Client: The target is spore protein SP21 from Myxococcota: MSTQTSPQSTPASKTVVHPLVDVLESDSEFLLVADLPGVNKDALGITVNGGQLELEAETETLDYRRSFALGDDVDLDAVEAKLEFGVLEVHLPKRAEAQVRKVPIKG

The starting nanobody, numbered sequentially like the target, is: QLQLQESGPGLVKPSETLSLTCTVSGGGSVSGGHWWGWIRQPPGKGLEWIGDIYRNMFTDYNPSLENRVTISVDTSKNQFSLKLSSVTAADTAVYYCARMLGSSYPPGGFDVRGQGTLVTVSS

Backbone model:
């Protein structure tokens, strides 16, 4: 029987990393795309607090943390997120004042 | 060709705010789809990422500095800037502005960097 196995011989390093993020923009929203390899949806937390977008996620060895100071153009109450295939999409709708509005031409 | 040039005071008193500006010229735009960043190198030490900004909308900062750092963009002058408050002698370093290869921590690196400017915090 092997008694060689040490249950905690390798420390579980909780190294904090900021995941790689790309930004896409449309007329009505910003889209943040973050790579979170190895993260399950149940281990992912996303909050918006006081103009900060906070992301927390954990794998066995990593503690993903990212905190963005969001610009004034973002509608903080309308933020939505989706995690698929290790890629997080955070939809940051623009406030109505920041959107392009077509002006009707009246006759 | 894209060029970055740091400017600002070379001497800052303790407890005051270090303020630097990076001018982007030669075919780059601070309002483009790039992350613009600040890094520094204290004497005898390696490079330390300070933070970066995407246009005037998204910022990211080194967790060890985030309470004291502000990065901003001036699109009309094609510049971005660094303010680091409450400085001490530990903030003495060569400061560089750079175009970052994405935004992450640990940083993935940069593809263009300025020449650097020494900022000394004199006690």

Consultant: Every structure and every shift in binding here is a prediction, not a measurement.

Client: Judge the binder variant W35->K + Y105->Q, in CDR1 and CDR3. The start has no reliable docking position, so the old contacts are unknown. Does predicted binding drop?

Consultant: Yes, it drops, and the start remains the current lead. This design can't be placed reliably either. Losing aromatic surface may hurt, but the two changes can't be separated.

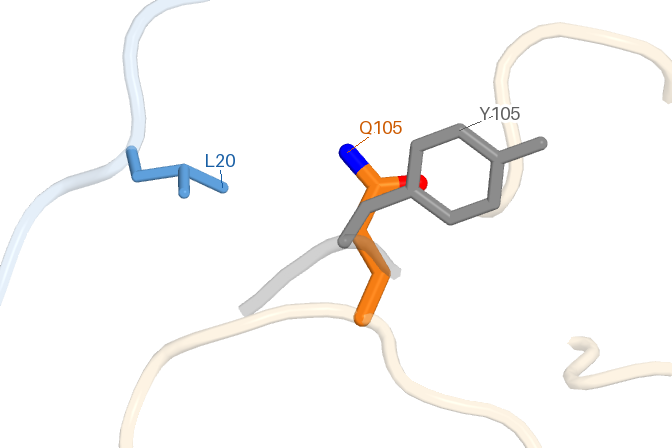
Binder change Y105->Q near target L20, with the old binder overlaid on the new pose, the old side chain gray, the new orange and target residues blue. Throughout, dashed lines are the polar contacts of just the one model drawn; some don't hold up in repeat predictions, and the text doesn't count them.

Client: True or false: R55->N + Y105->A, in CDR2 and CDR3, would boost the binder's affinity.

Consultant: False; predicted affinity goes down. The design gives up a positive charge and an aromatic ring, and with its placement uncertain, no contact explains the loss.

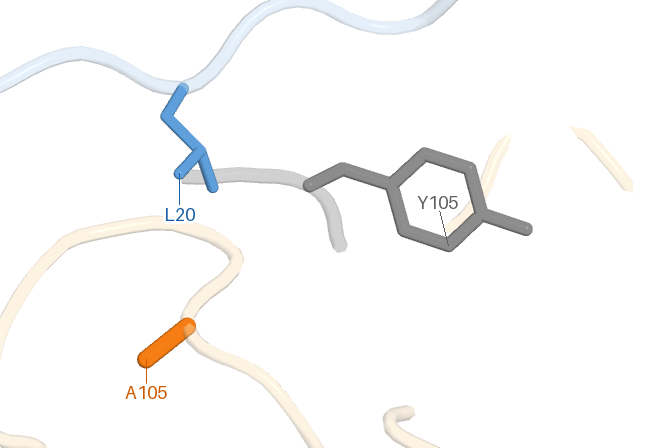
Binder change Y105->A near target L20, with the old binder overlaid on the new pose.

Client: In your opinion, does S104->T in CDR3 push the binder's affinity up or down?

Consultant: Down, as modelled. Threonine keeps the hydroxyl and adds a methyl branch that might constrain the loop, though there is no dependable complex to support that.

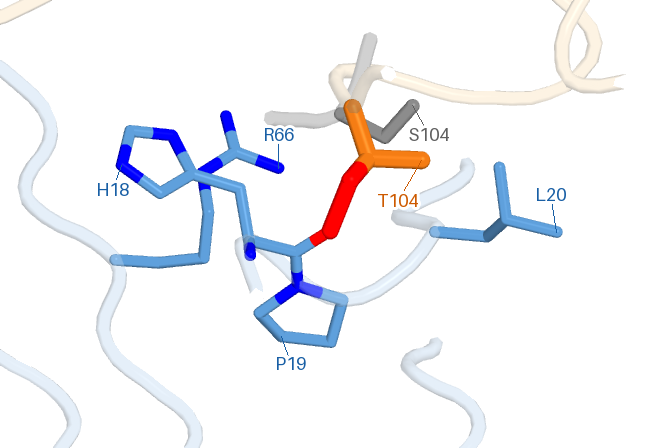
Binder change S104->T with target H18, P19, L20 and R66.

Client: Which better describes the binder with Y105->R alone: stronger than the current lead, or weaker?

Consultant: Weaker, by prediction, and still without a settled position. Every design replacing this tyrosine has fared worse, and this one isolates it, suggesting that the ring suits the spot better than a flexible, charged chain.

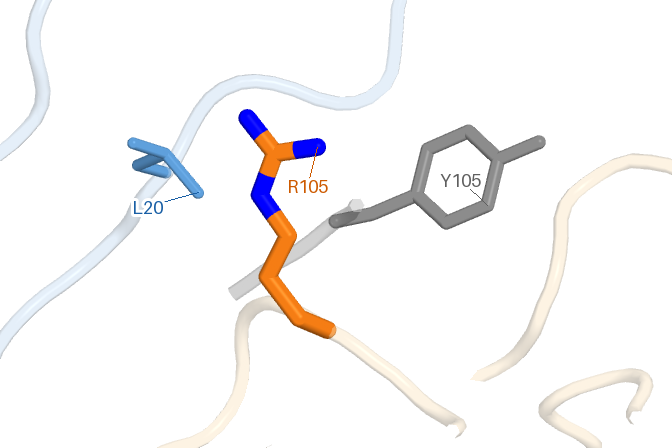
Binder change Y105->R near target L20, with the old binder overlaid on the new pose.

Client: If we swap in G102->R, in CDR3, does the binder hold onto the target any differently?

Consultant: Yes, its computed hold weakens. There are no trustworthy contacts to read, but the loop may need glycine's small size or backbone freedom.

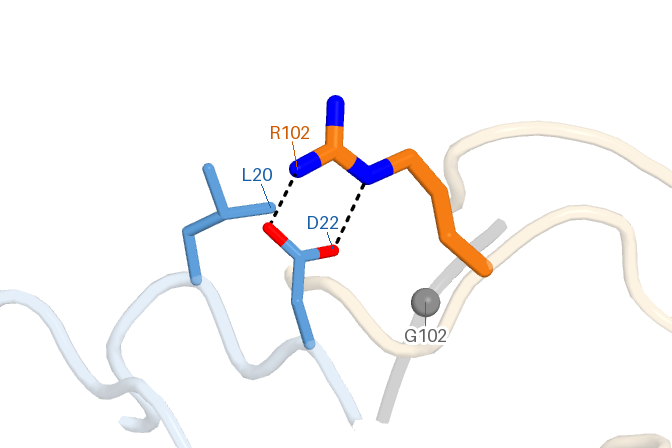
Binder change G102->R with target L20 and D22.

Client: Characterise the effect on binding of Y54->F + P106->D, in the binder's CDR2 and CDR3.

Consultant: Favourable: predicted binding improves, and this design becomes the current lead. It now docks in a credible position, with binder F54 against target V23, while binder D106 makes no lasting contact. Shedding the hydroxyl may suit that nonpolar strand residue, and removing proline may let CDR3 rearrange. Either change could be responsible.

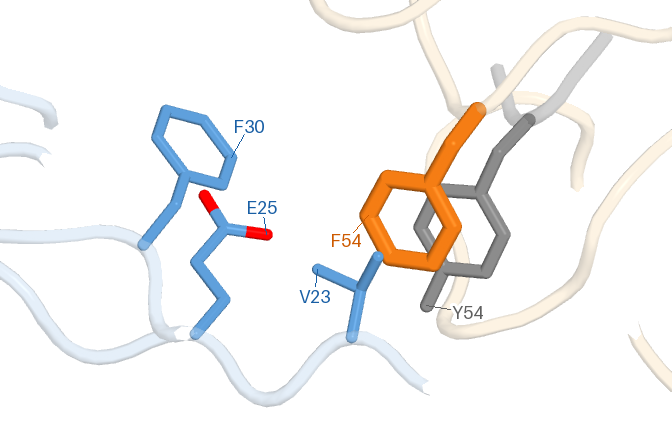
Binder change Y54->F with target V23, E25 and F30.

Client: Judge F58->N + G102->M. Binder F58 nestles among target V23, F30, L32, L70 and L92, while binder G102 only grazes target L20 and V21. Does binding drop?

Consultant: Yes, it is predicted to drop sharply, and the design no longer docks reliably. A small, polar asparagine is probably a poor substitute for a ring in that hydrophobic patch. Replacing the glycine may contribute too, since arginine there was also unfavourable.

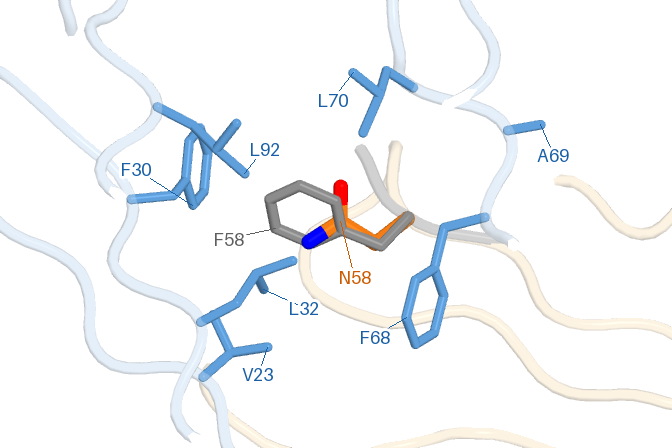
Binder change F58->N, overlaid on the earlier pose, with target residues including V23, F30, L32, L70 and L92.

Client: Binder M57, in CDR2, rests against target F30, G71 and D73, and its backbone hydrogen-bonds to that of G71. True or false: M57->V would boost affinity.

Consultant: True, predicted affinity rises greatly, making this the current lead. Binder V57 keeps the target F30 contact and the G71 backbone bond, but not the packing against G71 and D73. Binder R55 also comes off target F30. Fewer contacts hardly explain a gain; perhaps compact, beta-branched valine favours an extended backbone suited to that hydrogen bond.

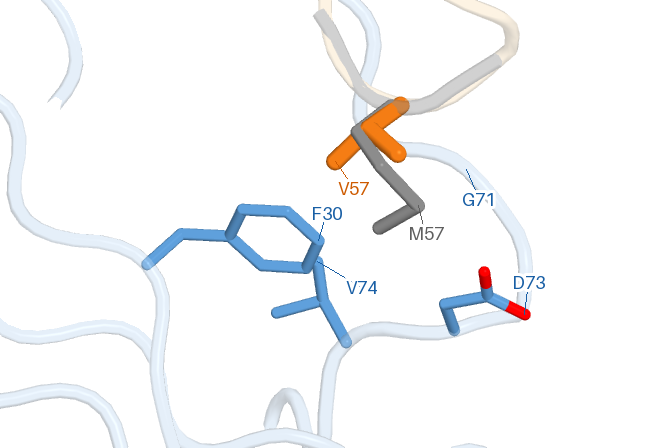
Binder change M57->V with target F30, G71, D73 and V74.

Client: Binder R55 forms a salt bridge with target E25. Does R55->L push affinity up or down?

Consultant: Up, in the prediction, so the change joins the current lead. The salt bridge goes, and binder L55 lies against target F30. An exposed charge pair often earns little because water competes for both partners, so extending the hydrophobic contact plausibly pays more.

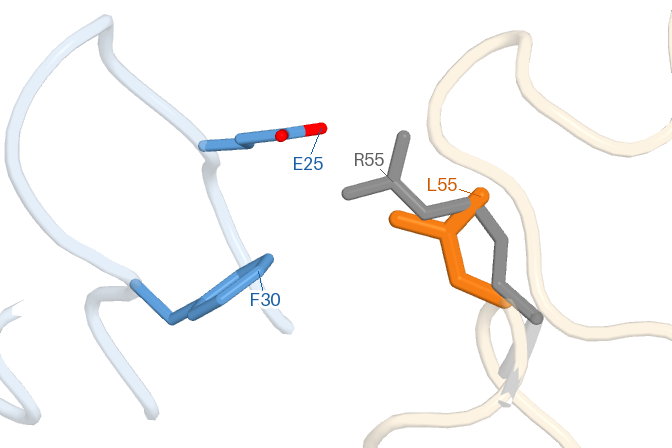
Binder change R55->L with target E25 and F30.

Client: Binder S103 makes a backbone-to-backbone hydrogen bond with target V21, and both backbone and side-chain hydrogen bonds link it to target R66. Is the S103->E design stronger or weaker than the current lead?

Consultant: Weaker, as computed. Binder E103 touches target L20 instead, and those bonds vanish. Binder L55 also loses target F30, and binder Y105 loses target R66. Glutamate might seem a natural partner for arginine, but the short serine apparently fits a geometry the longer chain can't.

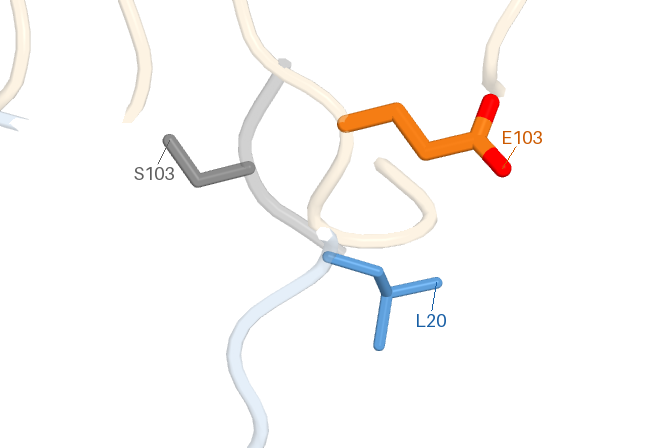
Binder change S103->E near target L20, with the old binder overlaid on the new pose.

Client: Binder W35 sits against target V23 and F68, and binder S103 has those bonds to target V21 and R66. With W35->F + S103->A, does the binder hold on any differently?

Consultant: Yes, its predicted hold is much weaker. Binder F35 keeps both partners. Binder A103 touches target F68 and retains the backbone bond to R66, but its other hydrogen bonds go, and binder L55 leaves target F30. Both the smaller ring and the missing hydroxyl could matter.

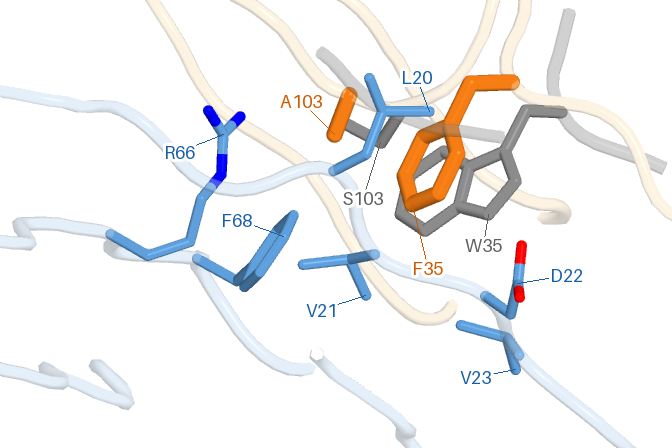
Binder changes W35->F + S103->A with target L20, V21, D22, V23, R66 and F68.

Client: Characterise W35->L alone, replacing the binder's ring against target V23 and F68.

Consultant: Very unfavourable: modelled binding suffers badly. Binder L35 reaches target V23 but not F68. Elsewhere, binder L55 and F58 lose target F30, and F58 also loses target L92. Binder N56 gains packing and a backbone bond with target D73, and binder P63 meets target H18, without making up the loss. Tryptophan's bulk seems to keep the wider interface seated.

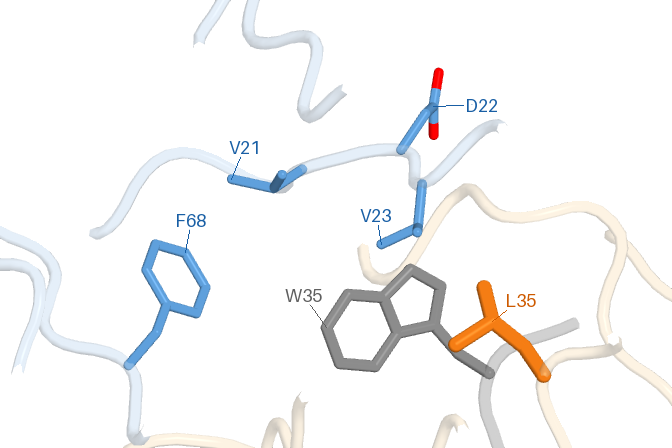
Binder change W35->L with target V21, D22, V23 and F68.

Client: Judge W35->Y + V57->I. Binder W35 contacts target V23 and F68, while binder V57 touches target F30 and bonds to G71. Does binding drop?

Consultant: Yes, steeply in the prediction, and no dependable docking remains. Both changes look conservative, but tyrosine is smaller than tryptophan and brings a hydroxyl toward nonpolar surface, while isoleucine may crowd a spot where valine beat methionine. Their shares are unknown.

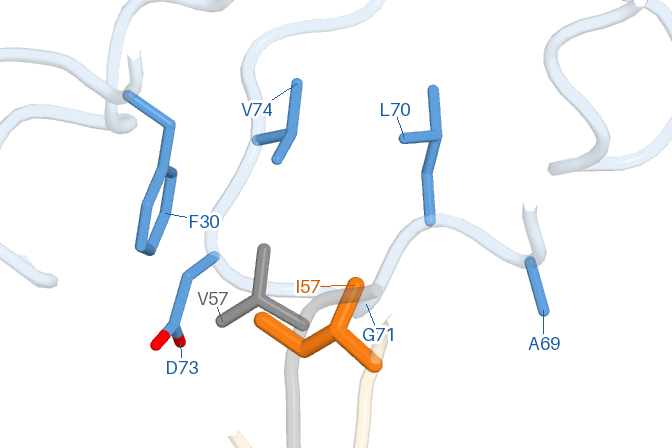
Binder change V57->I with target F30, A69, L70, G71, D73 and V74.

Client: Binder L101 just brushes target L20, and binder G102 skims target L20, V21 and D22. True or false: L101->Q + G102->K would boost affinity.

Consultant: False; expected affinity falls a long way. Binder Q101 finds no stable partner, and binder K102 lies near target R66, where like charges probably repel. Every design replacing this glycine has lost ground, including the one with uncharged methionine, so loop shape may matter as well.

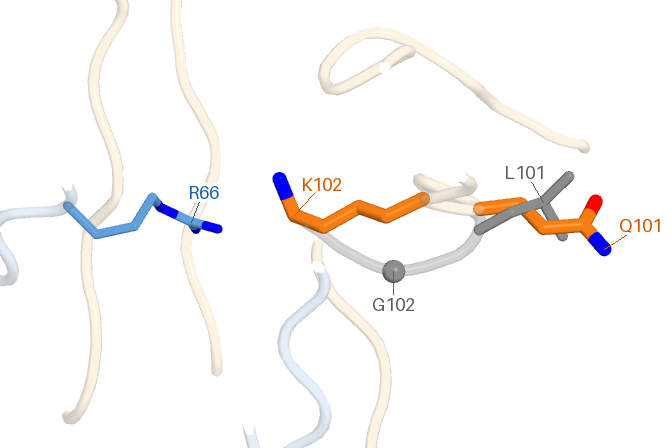
Binder changes L101->Q + G102->K near target R66, with the old binder overlaid on the new pose.

Client: Does W35->V, at the binder's contact with target V23 and F68, move affinity up or down?

Consultant: Far down, as predicted, and the design can't be placed with confidence. Valine is hydrophobic but presumably too short to span both target residues. Together with the leucine result, this suggests that being nonpolar isn't enough here.

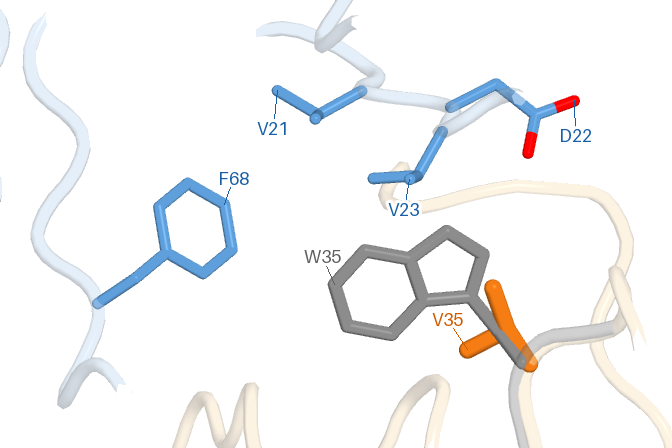
Binder change W35->V, overlaid on the earlier pose, with target V21, D22, V23 and F68.

Client: Binder F54 leans on target V23, while binder D60 forms a salt bridge with target R66 and touches target F68. Which describes F54->S + D60->K: stronger than the current lead, or weaker?

Consultant: Much weaker by computation, with no reliable placement. Serine removes a hydrophobic ring, and lysine would bring a positive charge toward target R66. Either could account for it.

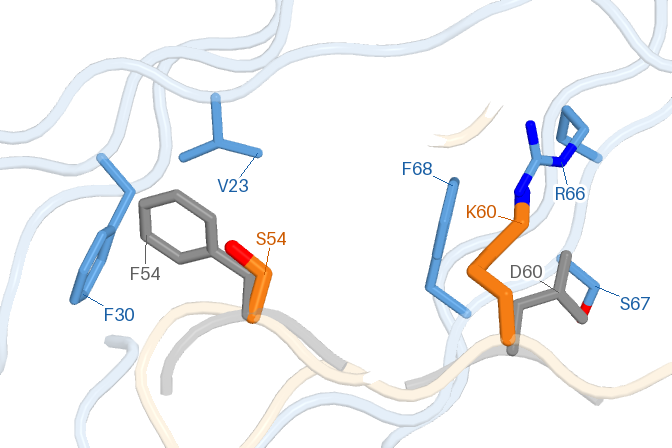
Binder changes F54->S + D60->K, overlaid on the earlier pose, with target V23, F30, R66, S67 and F68.

Client: If we swap in D60->A alone, at that same contact with target R66 and F68, does the binder hold on any differently?

Consultant: Yes, it is predicted to hold on better, and becomes the current lead. Binder A60 keeps the target F68 contact without the salt bridge. Partly burying a carboxylate beside that ring may cost more than the charge pair returns. The previous design's loss is therefore unlikely to come simply from removing aspartate.

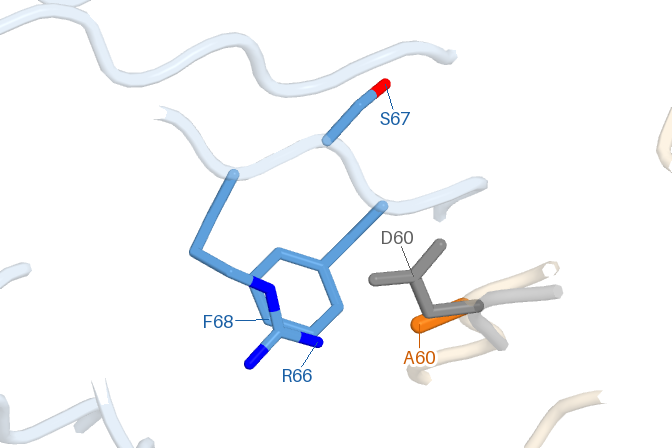
Binder change D60->A with target R66, S67 and F68.

Client: Which design is best overall?

Consultant: The one carrying Y54->F + R55->L + M57->V + D60->A + P106->D. Its predicted binding is far better than the start's, and its interface is modelled with confidence: QLQLQESGPGLVKPSETLSLTCTVSGGGSVSGGHWWGWIRQPPGKGLEWIGDIFLNVFTAYNPSLENRVTISVDTSKNQFSLKLSSVTAADTAVYYCARMLGSSYDPGGFDVRGQGTLVTVSS

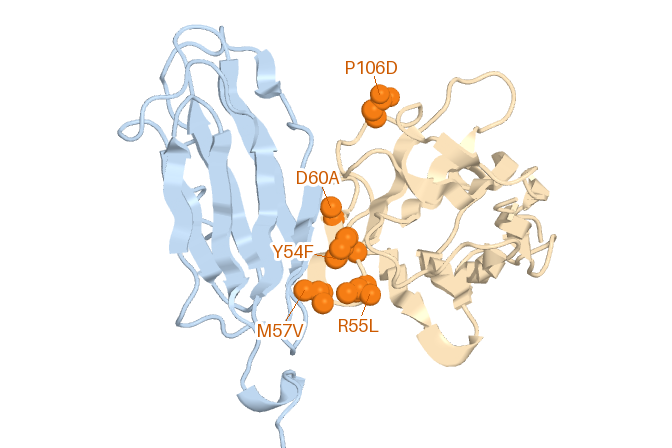
The whole final complex, with the target pale blue, the binder pale orange and side chains that differ from the start as orange spheres.

Client: What does this target want from a binder?

Consultant: The predictions favour nonpolar cover for its hydrophobic strands. In the binder's CDR2, aromatic F58 meets target V23, F30, L32, L70 and L92, and binder F54 covers target V23 and F30. Binder L55 and compact V57 also meet target F30, while small A60 meets target F68. Binder position 35 favours tryptophan, which spans target V23 and F68 and, in the final model, hydrogen-bonds to the backbone of target V21.

Hydrogen bonds appear to align that packing: binder V57, T59 and S103 pair backbones with target G71, A69 and V21 respectively. The small serine at 103 also bonds to target R66. Beside it, binder S104 touches target L20, and binder Y105 lies against target H18 and R66.

On the binder, the predictions argue against shrinking W35, enlarging G102, or replacing S103, S104 or Y105. Small polar residues at 54 and 58 look poor too, though only paired changes show it. Salt bridges aren't worth protecting for their own sake: at binder positions 55 and 60, the predictions favour a nonpolar side chain.